# Side-chain edits at a modelled nanobody–thioesterase interface

The site on this Mycobacteriales thioesterase posed a mixed chemical problem: it consisted mostly of loops, in which hydrophobic side chains lay among glutamates and exposed backbone groups. A binder had to cover the former without leaving the latter short of polar partners.

Target sequence: MAVRGKHFELSGLEFLRALASGELEHSPIAHTLGFRVTEAKEGSATIELEPAEFLYNAVGSVHGGAVTAIADSAMGFAVSTTLPASVGYTTLDLNIRFLRPVTEETGTIRATGYAEHSGRTTATARAEIRDSDDRLLASATARCMILRPESS

Starting nanobody (VHH) sequence: QVQLQESGGGLVQPGGSLRLSCAASGFLSNLITMSWVRQAPGEGREWVSSIITYSSSAYYDDSVKGRFTIARDNVKNTLYLLMDSLKSDDTAVYYCTTWKLNVEKLTLKRVWGQGTQVTVSS

A model of the two together, with the target as the first chain:
């Protein structure tokens, strides 16, 4: 018998919207790096990060790995928005190109992920990382594995 | 193999309190969420509350919000449901359930306990 209840098995889109509204708490990596989901739609998700010195590399800009982490998250979240309840994802590969350094002077950066192609077992996505002036700071692509319930 | 065992049910008067426990055993890695679900006689199963295993995020059906508290003891691997201000409508068998990631197959598995009876009557 099916279980009644809006929040028992959230679709990916429902879950991300609950993160964005503050109804649910973000994952540990989001707390560690200081990012949060601000918007989720079918096929896309937006993450914001405030650059800070605890994210810096030795030469005084946000570490490429930190930028990569929000790009990966935005792409995976975008894929997740297309998935029904009880179906997840995990990243298989990730490519990023850095176009401009990020510092505290950059201000808030936004990573927007877009799901591009979805098959039964894998999906592809891309992301763009921009500042408040909509200047492109980095771009990324990813492939994700789709995690399905065993009974399928 | 994850196994779930509920306990703590019983007979209580309206306005009373109970604490349900769900002991988890077996291979406990890769649990994603843990939930309480209830079923009254002749009714379908109703979601009560859930907690995300990697955080303290908990959420509740509107009918129990403010009265019930879900909690997890990571050391004992036990899920709790503290039920206060119980009403006759809360009478049901209460089940705990979880999702588990099978890292070798890259699949998800739903696991259920056997249930514990809560009866609220004067």
């Amino acid at each position: 018998m099916a279980v009644r209840g809006k929040h028992f098995e959230l679709s990916g889109l429902e879950f991300l919207r609950a993160l964005a509204s503050g109804e649910l708490e973000h994952s540990p990596i989001a707390h560690t790096l200081g990012f949060r989901v601000t918007e989720a739609k079918e096929g896309s998700a937006t993450i914001e990060l405030e650059p800070a010195e605890f994210l810096y590399n030795a030469v005084g800009s946000v570490h490429g790995g930190a930028v990569t982490a929000i790009a990966d998250s935005a792409m995976g979240f975008a894929v997740s928005t297309t998935l029904p309840a009880s179906v997840g994802y995990t990243t298989l590969d990730l490519n990023i190109r850095f176009l401009r350094p990020v510092t505290e002077e950059t201000g808030t950066i936004r990573a927007t992920g877009y799901a591009e192609h979805s098959g039964r077992t894998t999906a592809t996505a891309r992301a763009e990382i921009r500042d408040s002036d909509d200047r492109l700071l980095a771009s990324a692509t990813a492939r994700c594995m789709i995690l399905r319930p065993e009974s399928s | 193999q994850v196994q779930l065992q509920e306990s703590g049910g019983g007979l209580v008067q309206p306005g009373g309190s109970l604490r349900l426990s769900c002991a988890a055993s077996g291979f406990l890695s890769n649990l994603i969420t843990m939930s309480w679900v209830r079923q009254a006689p002749g009714e379908g199963r109703e979601w009560v509350s859930s907690i995300i295993t990697y955080s303290s995020s908990a959420y509740y059906d509107d009918s129990v919000k403010g009265r019930f508290t879900i909690a997890r003891d990571n050391v004992k691997n036990t899920l709790y449901l503290l039920m206060d201000s119980l009403k006759s409508d809360d009478t049901a068998v209460y089940y705990c359930t979880t999702w588990k990631l099978n890292v070798e197959k890259l699949t998800l598995k739903r696991v259920w306990g056997q249930g514990t009876q809560v009866t609220v009557s004067s």

None of these binders was made or assayed; all structures and outcomes were computed. Numbering is sequential along each chain, not by an antibody scheme, and residues are the binder's unless marked as the target's. Each trial was built on and compared with the parent, the best design up to that point.

Trial 1. The CDR3 edit p.Trp99Tyr was predicted to improve binding and was carried forward. Tryptophan had rested against target Ser86 and Pro149; tyrosine gave up the proline but kept the serine and hydrogen-bonded to its backbone. Ile52 also gained contact with target Leu24. A less bulky side chain may have suited this loop better.

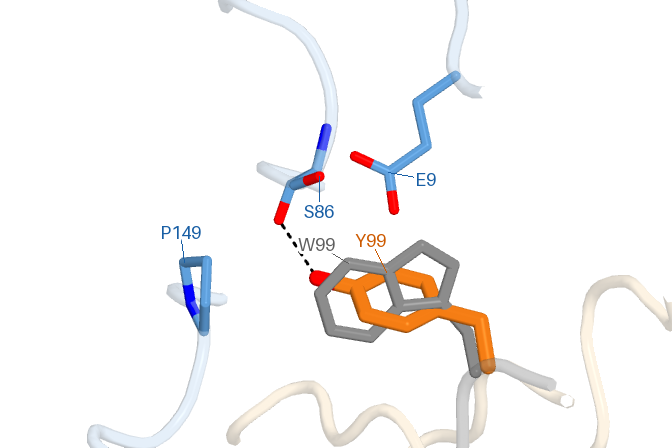
Close-up of p.Trp99Tyr, with the old side chain in gray, the new one in orange, and target Glu9, Ser86 and Pro149 in blue. Dashes in these pictures mark polar contacts in a single prediction; the description keeps to bonds found in a majority of the models.

Trial 2. With p.Leu106Phe + p.Lys109Phe, the design ranked far lower, and the parent was retained. These CDR3 residues had lain against target Met145 and Glu150, respectively. The variant could not be placed reliably. Crowding by the rings or loss of positive charge beside a glutamate was plausible, but the edits were not separated.

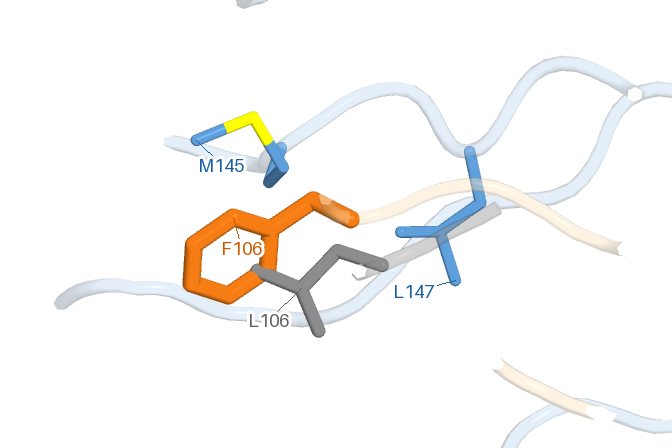
The p.Leu106Phe edit beside target Met145 and Leu147.

Trial 3. The CDR3 pair p.Tyr99Asn + p.Asn102Pro was predicted to impair binding and was dropped. Asn99 only grazed target Ser86, and proline could not supply the hydrogen bond that Asn102 had made to target Glu150. Thr107 also lost that glutamate, and Leu106 left target Met145, suggesting a wider disturbance of the loop by either edit or both.

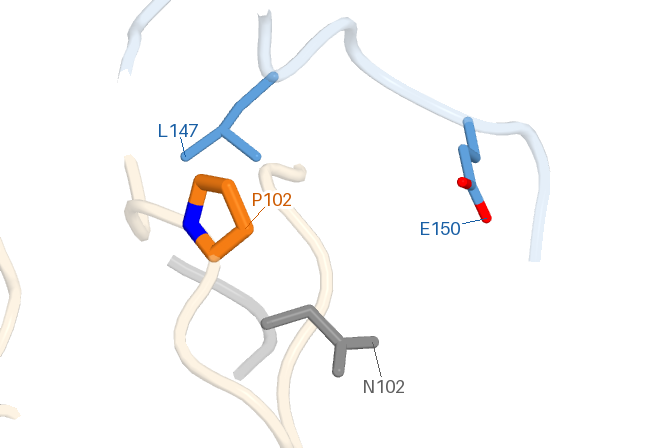
The p.Asn102Pro edit with target Leu147 and Glu150.

Trial 4. The variant p.Ser55Asn + p.Asn102Arg was much less likely to bind, by the model, and was discarded. In the parent, CDR2 Ser55 touched target Glu25 and CDR3 Asn102 hydrogen-bonded to target Glu150. Although arginine can pair with glutamate, no dependable structure emerged, leaving the cause unresolved.

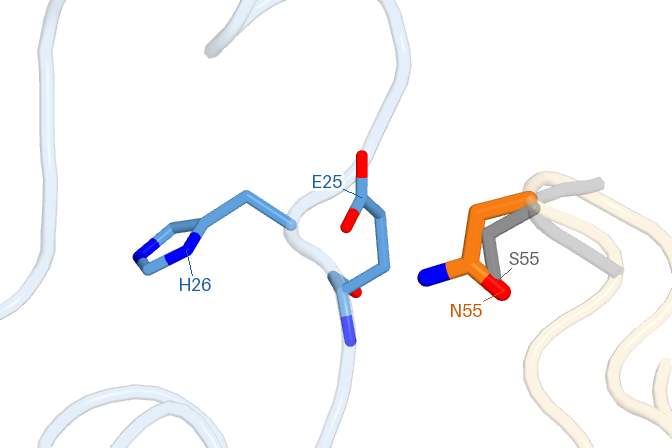
The p.Ser55Asn edit, with the variant laid onto the parent's pose, near target Glu25 and His26.

Trial 5. On its own, p.Lys109His ranked far lower and was not kept. The CDR3 lysine had lain along target Glu150; the histidine's contacts were unknown because the modelled complex was uncertain. Together with trial 2, this suggested that a flexible cation suited the position better than a ring.

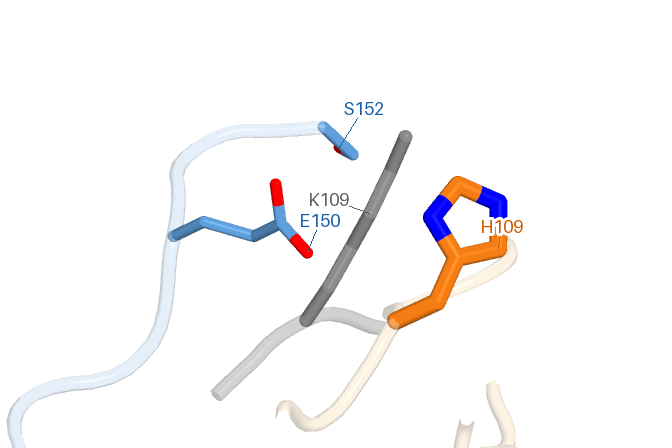
The p.Lys109His edit with target Glu150 and Ser152.

Trial 6. Combining p.Thr97Phe + p.Arg110His was predicted to impair binding severely, so the parent stood. Both original CDR3 residues had contacted target Phe8, and Arg110 had formed a salt bridge with target Glu9. No reliable arrangement was found for the variant. Added bulk at 97, lost charge at 110, or both might have been responsible.

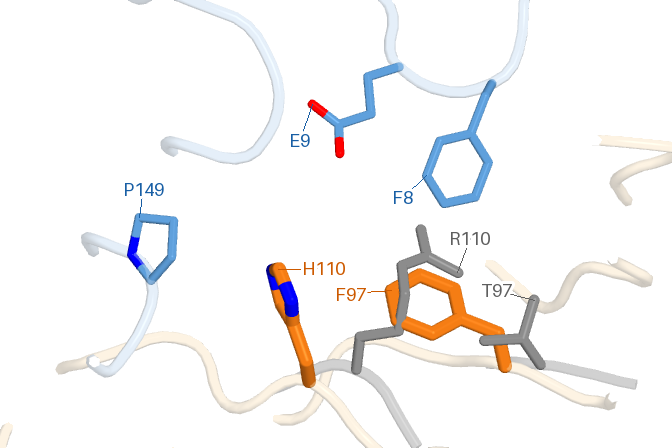
The p.Thr97Phe + p.Arg110His edits with target Phe8, Glu9 and Pro149.

Trial 7. The CDR2 variant p.Thr53Val + p.Tyr59Met ranked higher and became the parent. Position 53 made no consistent target contact before or after, while methionine covered target His7 and Leu24 as tyrosine had. The contacts therefore did not explain the gain, and neither edit could be credited alone.

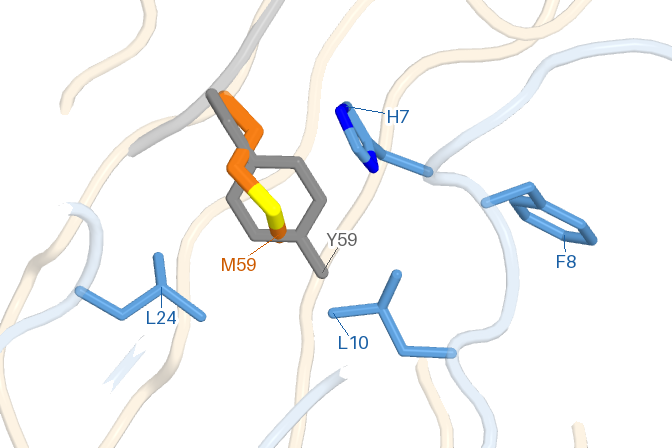
The p.Tyr59Met edit among target His7, Phe8, Leu10 and Leu24.

Trial 8. The edit p.Tyr99Arg made the design more likely to bind, by the model, and was adopted. Arginine stayed against target Ser86 but lost the hydrogen bond to its backbone, so that bond appeared dispensable. A long, flexible chain may have fitted this CDR3 position more easily than a ring.

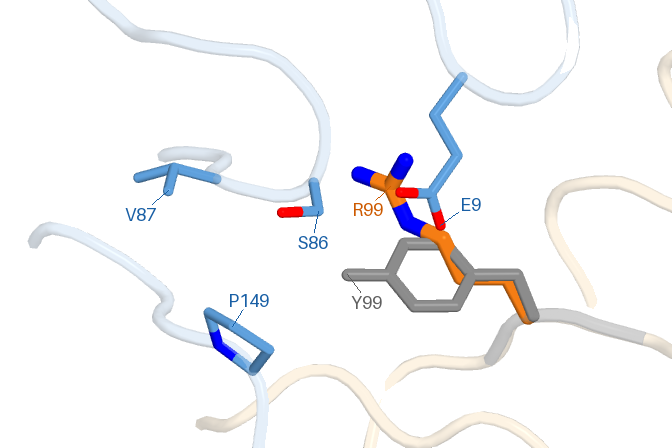
The p.Tyr99Arg edit with target Glu9, Ser86, Val87 and Pro149.

Trial 9. The charge reversal p.Arg110Glu was predicted to impair binding and was rejected. Contact with target Phe8 disappeared, and the salt bridge to target Glu9 gave way to neighboring negative charges. Repulsion and lost packing probably outweighed the new packing of Asn102 against target Glu150.

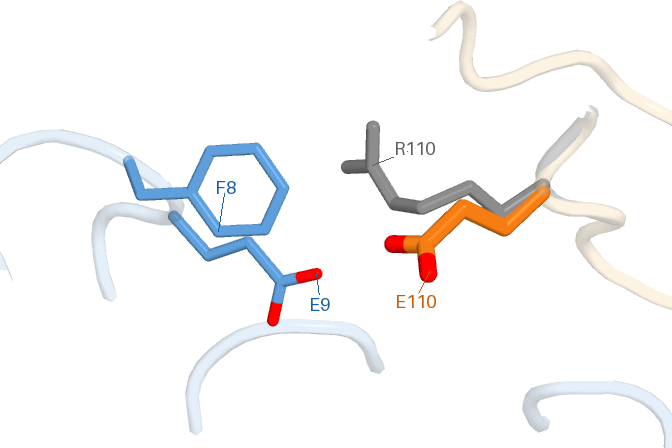
The p.Arg110Glu edit beside target Phe8 and Glu9.

Trial 10. At the same position, p.Arg110Tyr ranked about level with the parent, which was retained. Tyrosine preserved contact with target Phe8 and met target Glu9 through packing and a hydrogen bond instead of a salt bridge. Elsewhere, Lys105 gained a salt bridge to target Glu150, and Arg99 exchanged its contact with target Ser86 for a hydrogen bond to the backbone of target Ala85. Positive charge at 110 thus seemed replaceable, although these other changes may have compensated.

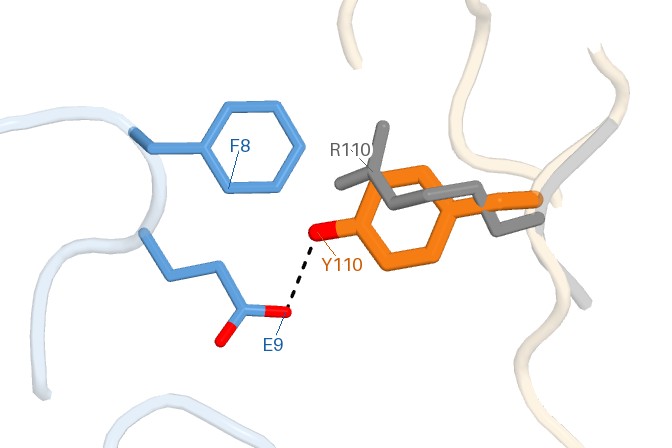
The p.Arg110Tyr edit beside target Phe8 and Glu9.

Trial 11. In CDR2, p.Tyr54His left predicted binding essentially unchanged and was not adopted. Tyrosine had spanned target His26, Ser27 and Pro28, whereas the smaller ring reached only the proline. The broader coverage apparently added little.

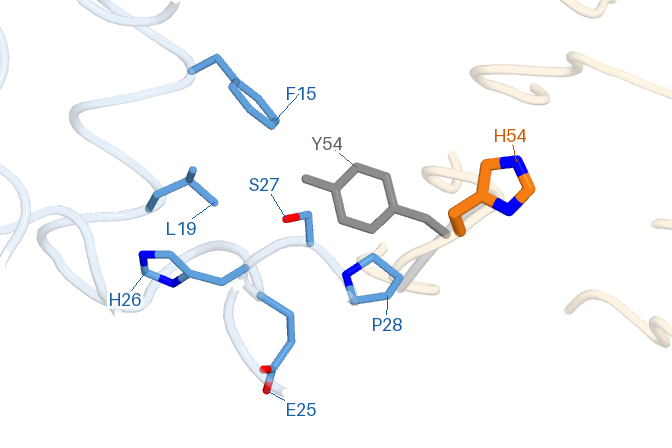
The p.Tyr54His edit with target Phe15, Leu19 and Glu25 through Pro28.

Trial 12. With p.Thr97Asp, the design ranked far lower and was set aside. Aspartate lost threonine's contact with target Phe8, and the binder shifted: framework Val37 parted from target Val3 and Phe8, and Arg45 from target Val3. The likely cause was the cost of burying a carboxylate in this hydrophobic patch.

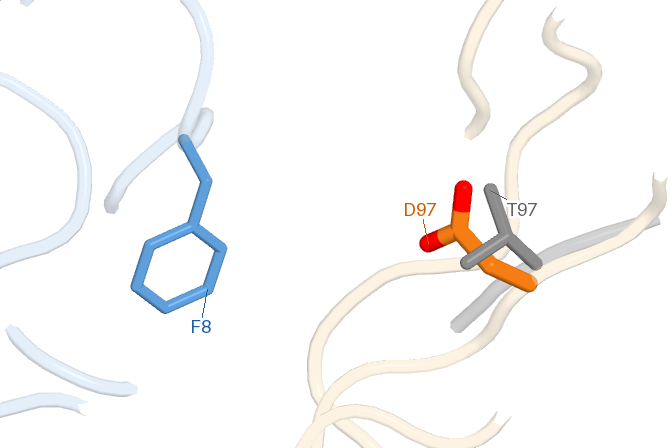
The p.Thr97Asp edit next to target Phe8.

Trial 13. The CDR2 edit p.Ser57Leu was predicted to impair binding greatly and was discarded. Serine had touched target Leu24 and hydrogen-bonded to the backbone of target Glu25. Leucine contacted both residues but lacked that bond, suggesting that nonpolar bulk could not substitute for a small, well-placed hydroxyl.

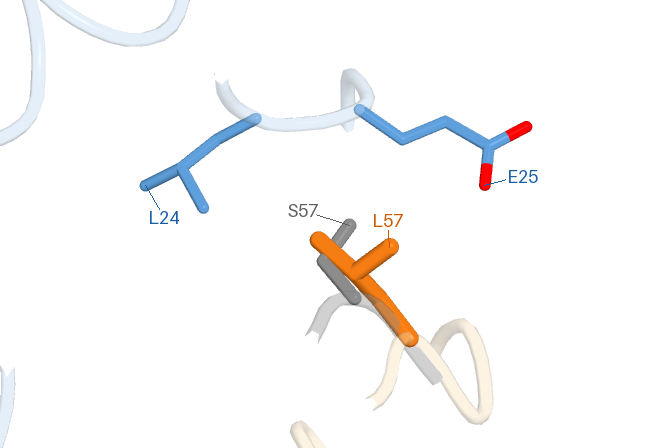
The p.Ser57Leu edit with target Leu24 and Glu25.

Trial 14. The pair p.Ser50Met + p.Arg110Leu made binding less likely, by the model, and was not retained. In CDR2, position 50 traded a glancing contact with target Phe8 for similarly faint ones with target His7 and Leu10. Leu110 still met target Phe8 but offered no salt bridge, and Arg99 moved from target Ser86 to target Glu9. Losing the polar partner at 110 may have mattered, though that edit was not isolated.

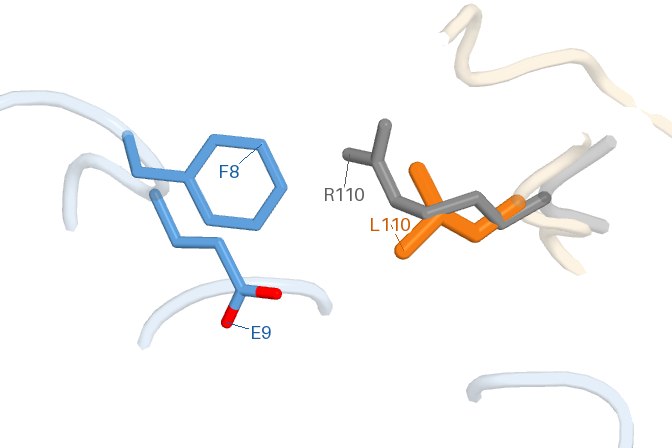
The p.Arg110Leu edit beside target Phe8 and Glu9.

Trial 15. After p.Arg99Met, the ranking was about the same, and arginine was kept. Where arginine had rested against target Ser86, methionine only brushed that residue and target Glu9. This suggested that neither charge nor close packing at 99 was essential.

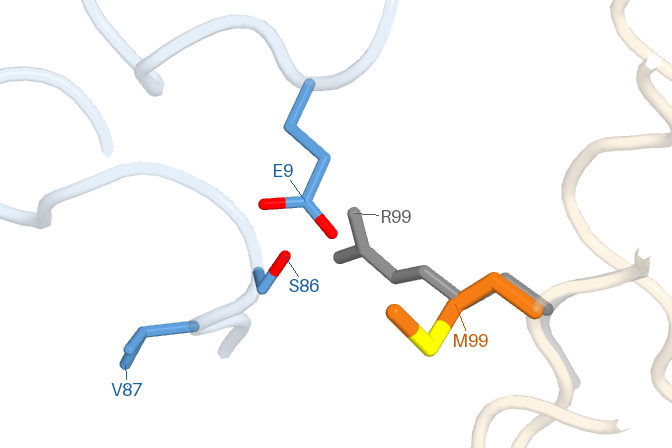
The p.Arg99Met edit with target Glu9, Ser86 and Val87.

Trial 16. The variant p.Arg110Pro ranked far lower, leaving the parent in place. Proline lost the interactions with target Phe8 and Glu9 and scarcely reached target Glu150, while Leu108 separated from target Val87. Its constrained backbone may also have distorted the adjoining stretch of CDR3.

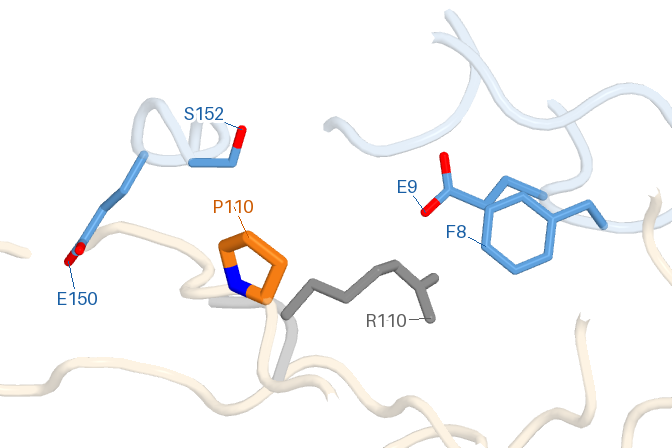
The p.Arg110Pro edit with target Phe8, Glu9, Glu150 and Ser152.

Trial 17. The CDR2 edit p.Ile52Tyr was predicted to improve binding and was carried forward. Tyrosine kept isoleucine's contact with target Leu24 and extended to target Phe15, in a helix. Tyr54 also gained that phenylalanine, Met59 reached target Glu23, and framework Trp112 met target Phe8. The larger ring probably covered the hydrophobic surface more completely.

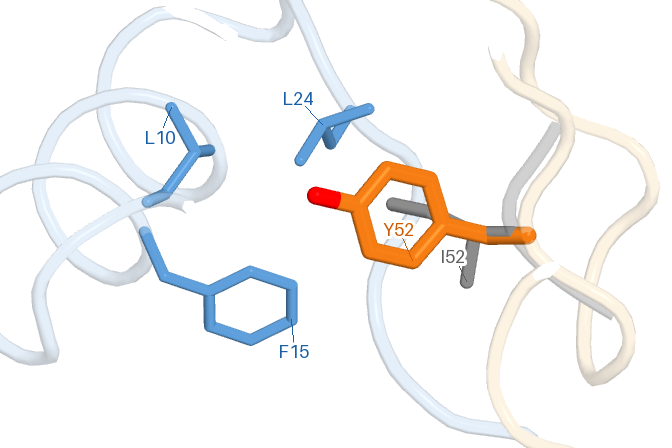
The p.Ile52Tyr edit among target Leu10, Phe15 and Leu24.

The best design overall came from trial 17 and carried p.Ile52Tyr + p.Thr53Val + p.Tyr59Met + p.Trp99Arg. It ranked far higher than the starting nanobody, and its interface was predicted with confidence.

Final sequence: QVQLQESGGGLVQPGGSLRLSCAASGFLSNLITMSWVRQAPGEGREWVSSIYVYSSSAMYDDSVKGRFTIARDNVKNTLYLLMDSLKSDDTAVYYCTTRKLNVEKLTLKRVWGQGTQVTVSS

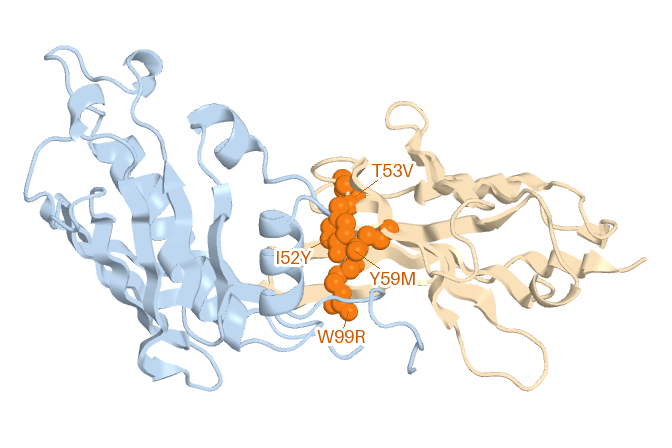
The whole final complex, with the target in pale blue, the binder in pale orange, and side chains that differ from the start as orange spheres.

The predictions favored a binder that engaged three parts of the target. Near the target's N-terminus, framework Val37, Trp47 and Trp112 joined Thr97 and Arg110 around target Phe8, while Arg45 and Trp47 made backbone hydrogen bonds to target Arg4. Position 97 did best as a small, uncharged threonine, and position 110 as arginine or tyrosine, each able to contact target Phe8 while giving target Glu9 a polar partner.

Around target Phe15 and Leu24, the predictions favored tyrosine at 52 and a small hydrogen-bonding serine at 57, and accepted tyrosine or histidine at 54. Met59 was supported only together with Val53.

Toward the target's C-terminus, the favored designs kept the backbone pairing of Leu108 with target Arg148 and Glu150, with Asn102, Thr107 and Lys109 as polar neighbors of that glutamate. Nearby, flexible arginine or methionine suited position 99. The predictions argued against acids at 97 or 110, proline at 110, histidine at 109 and leucine at 57.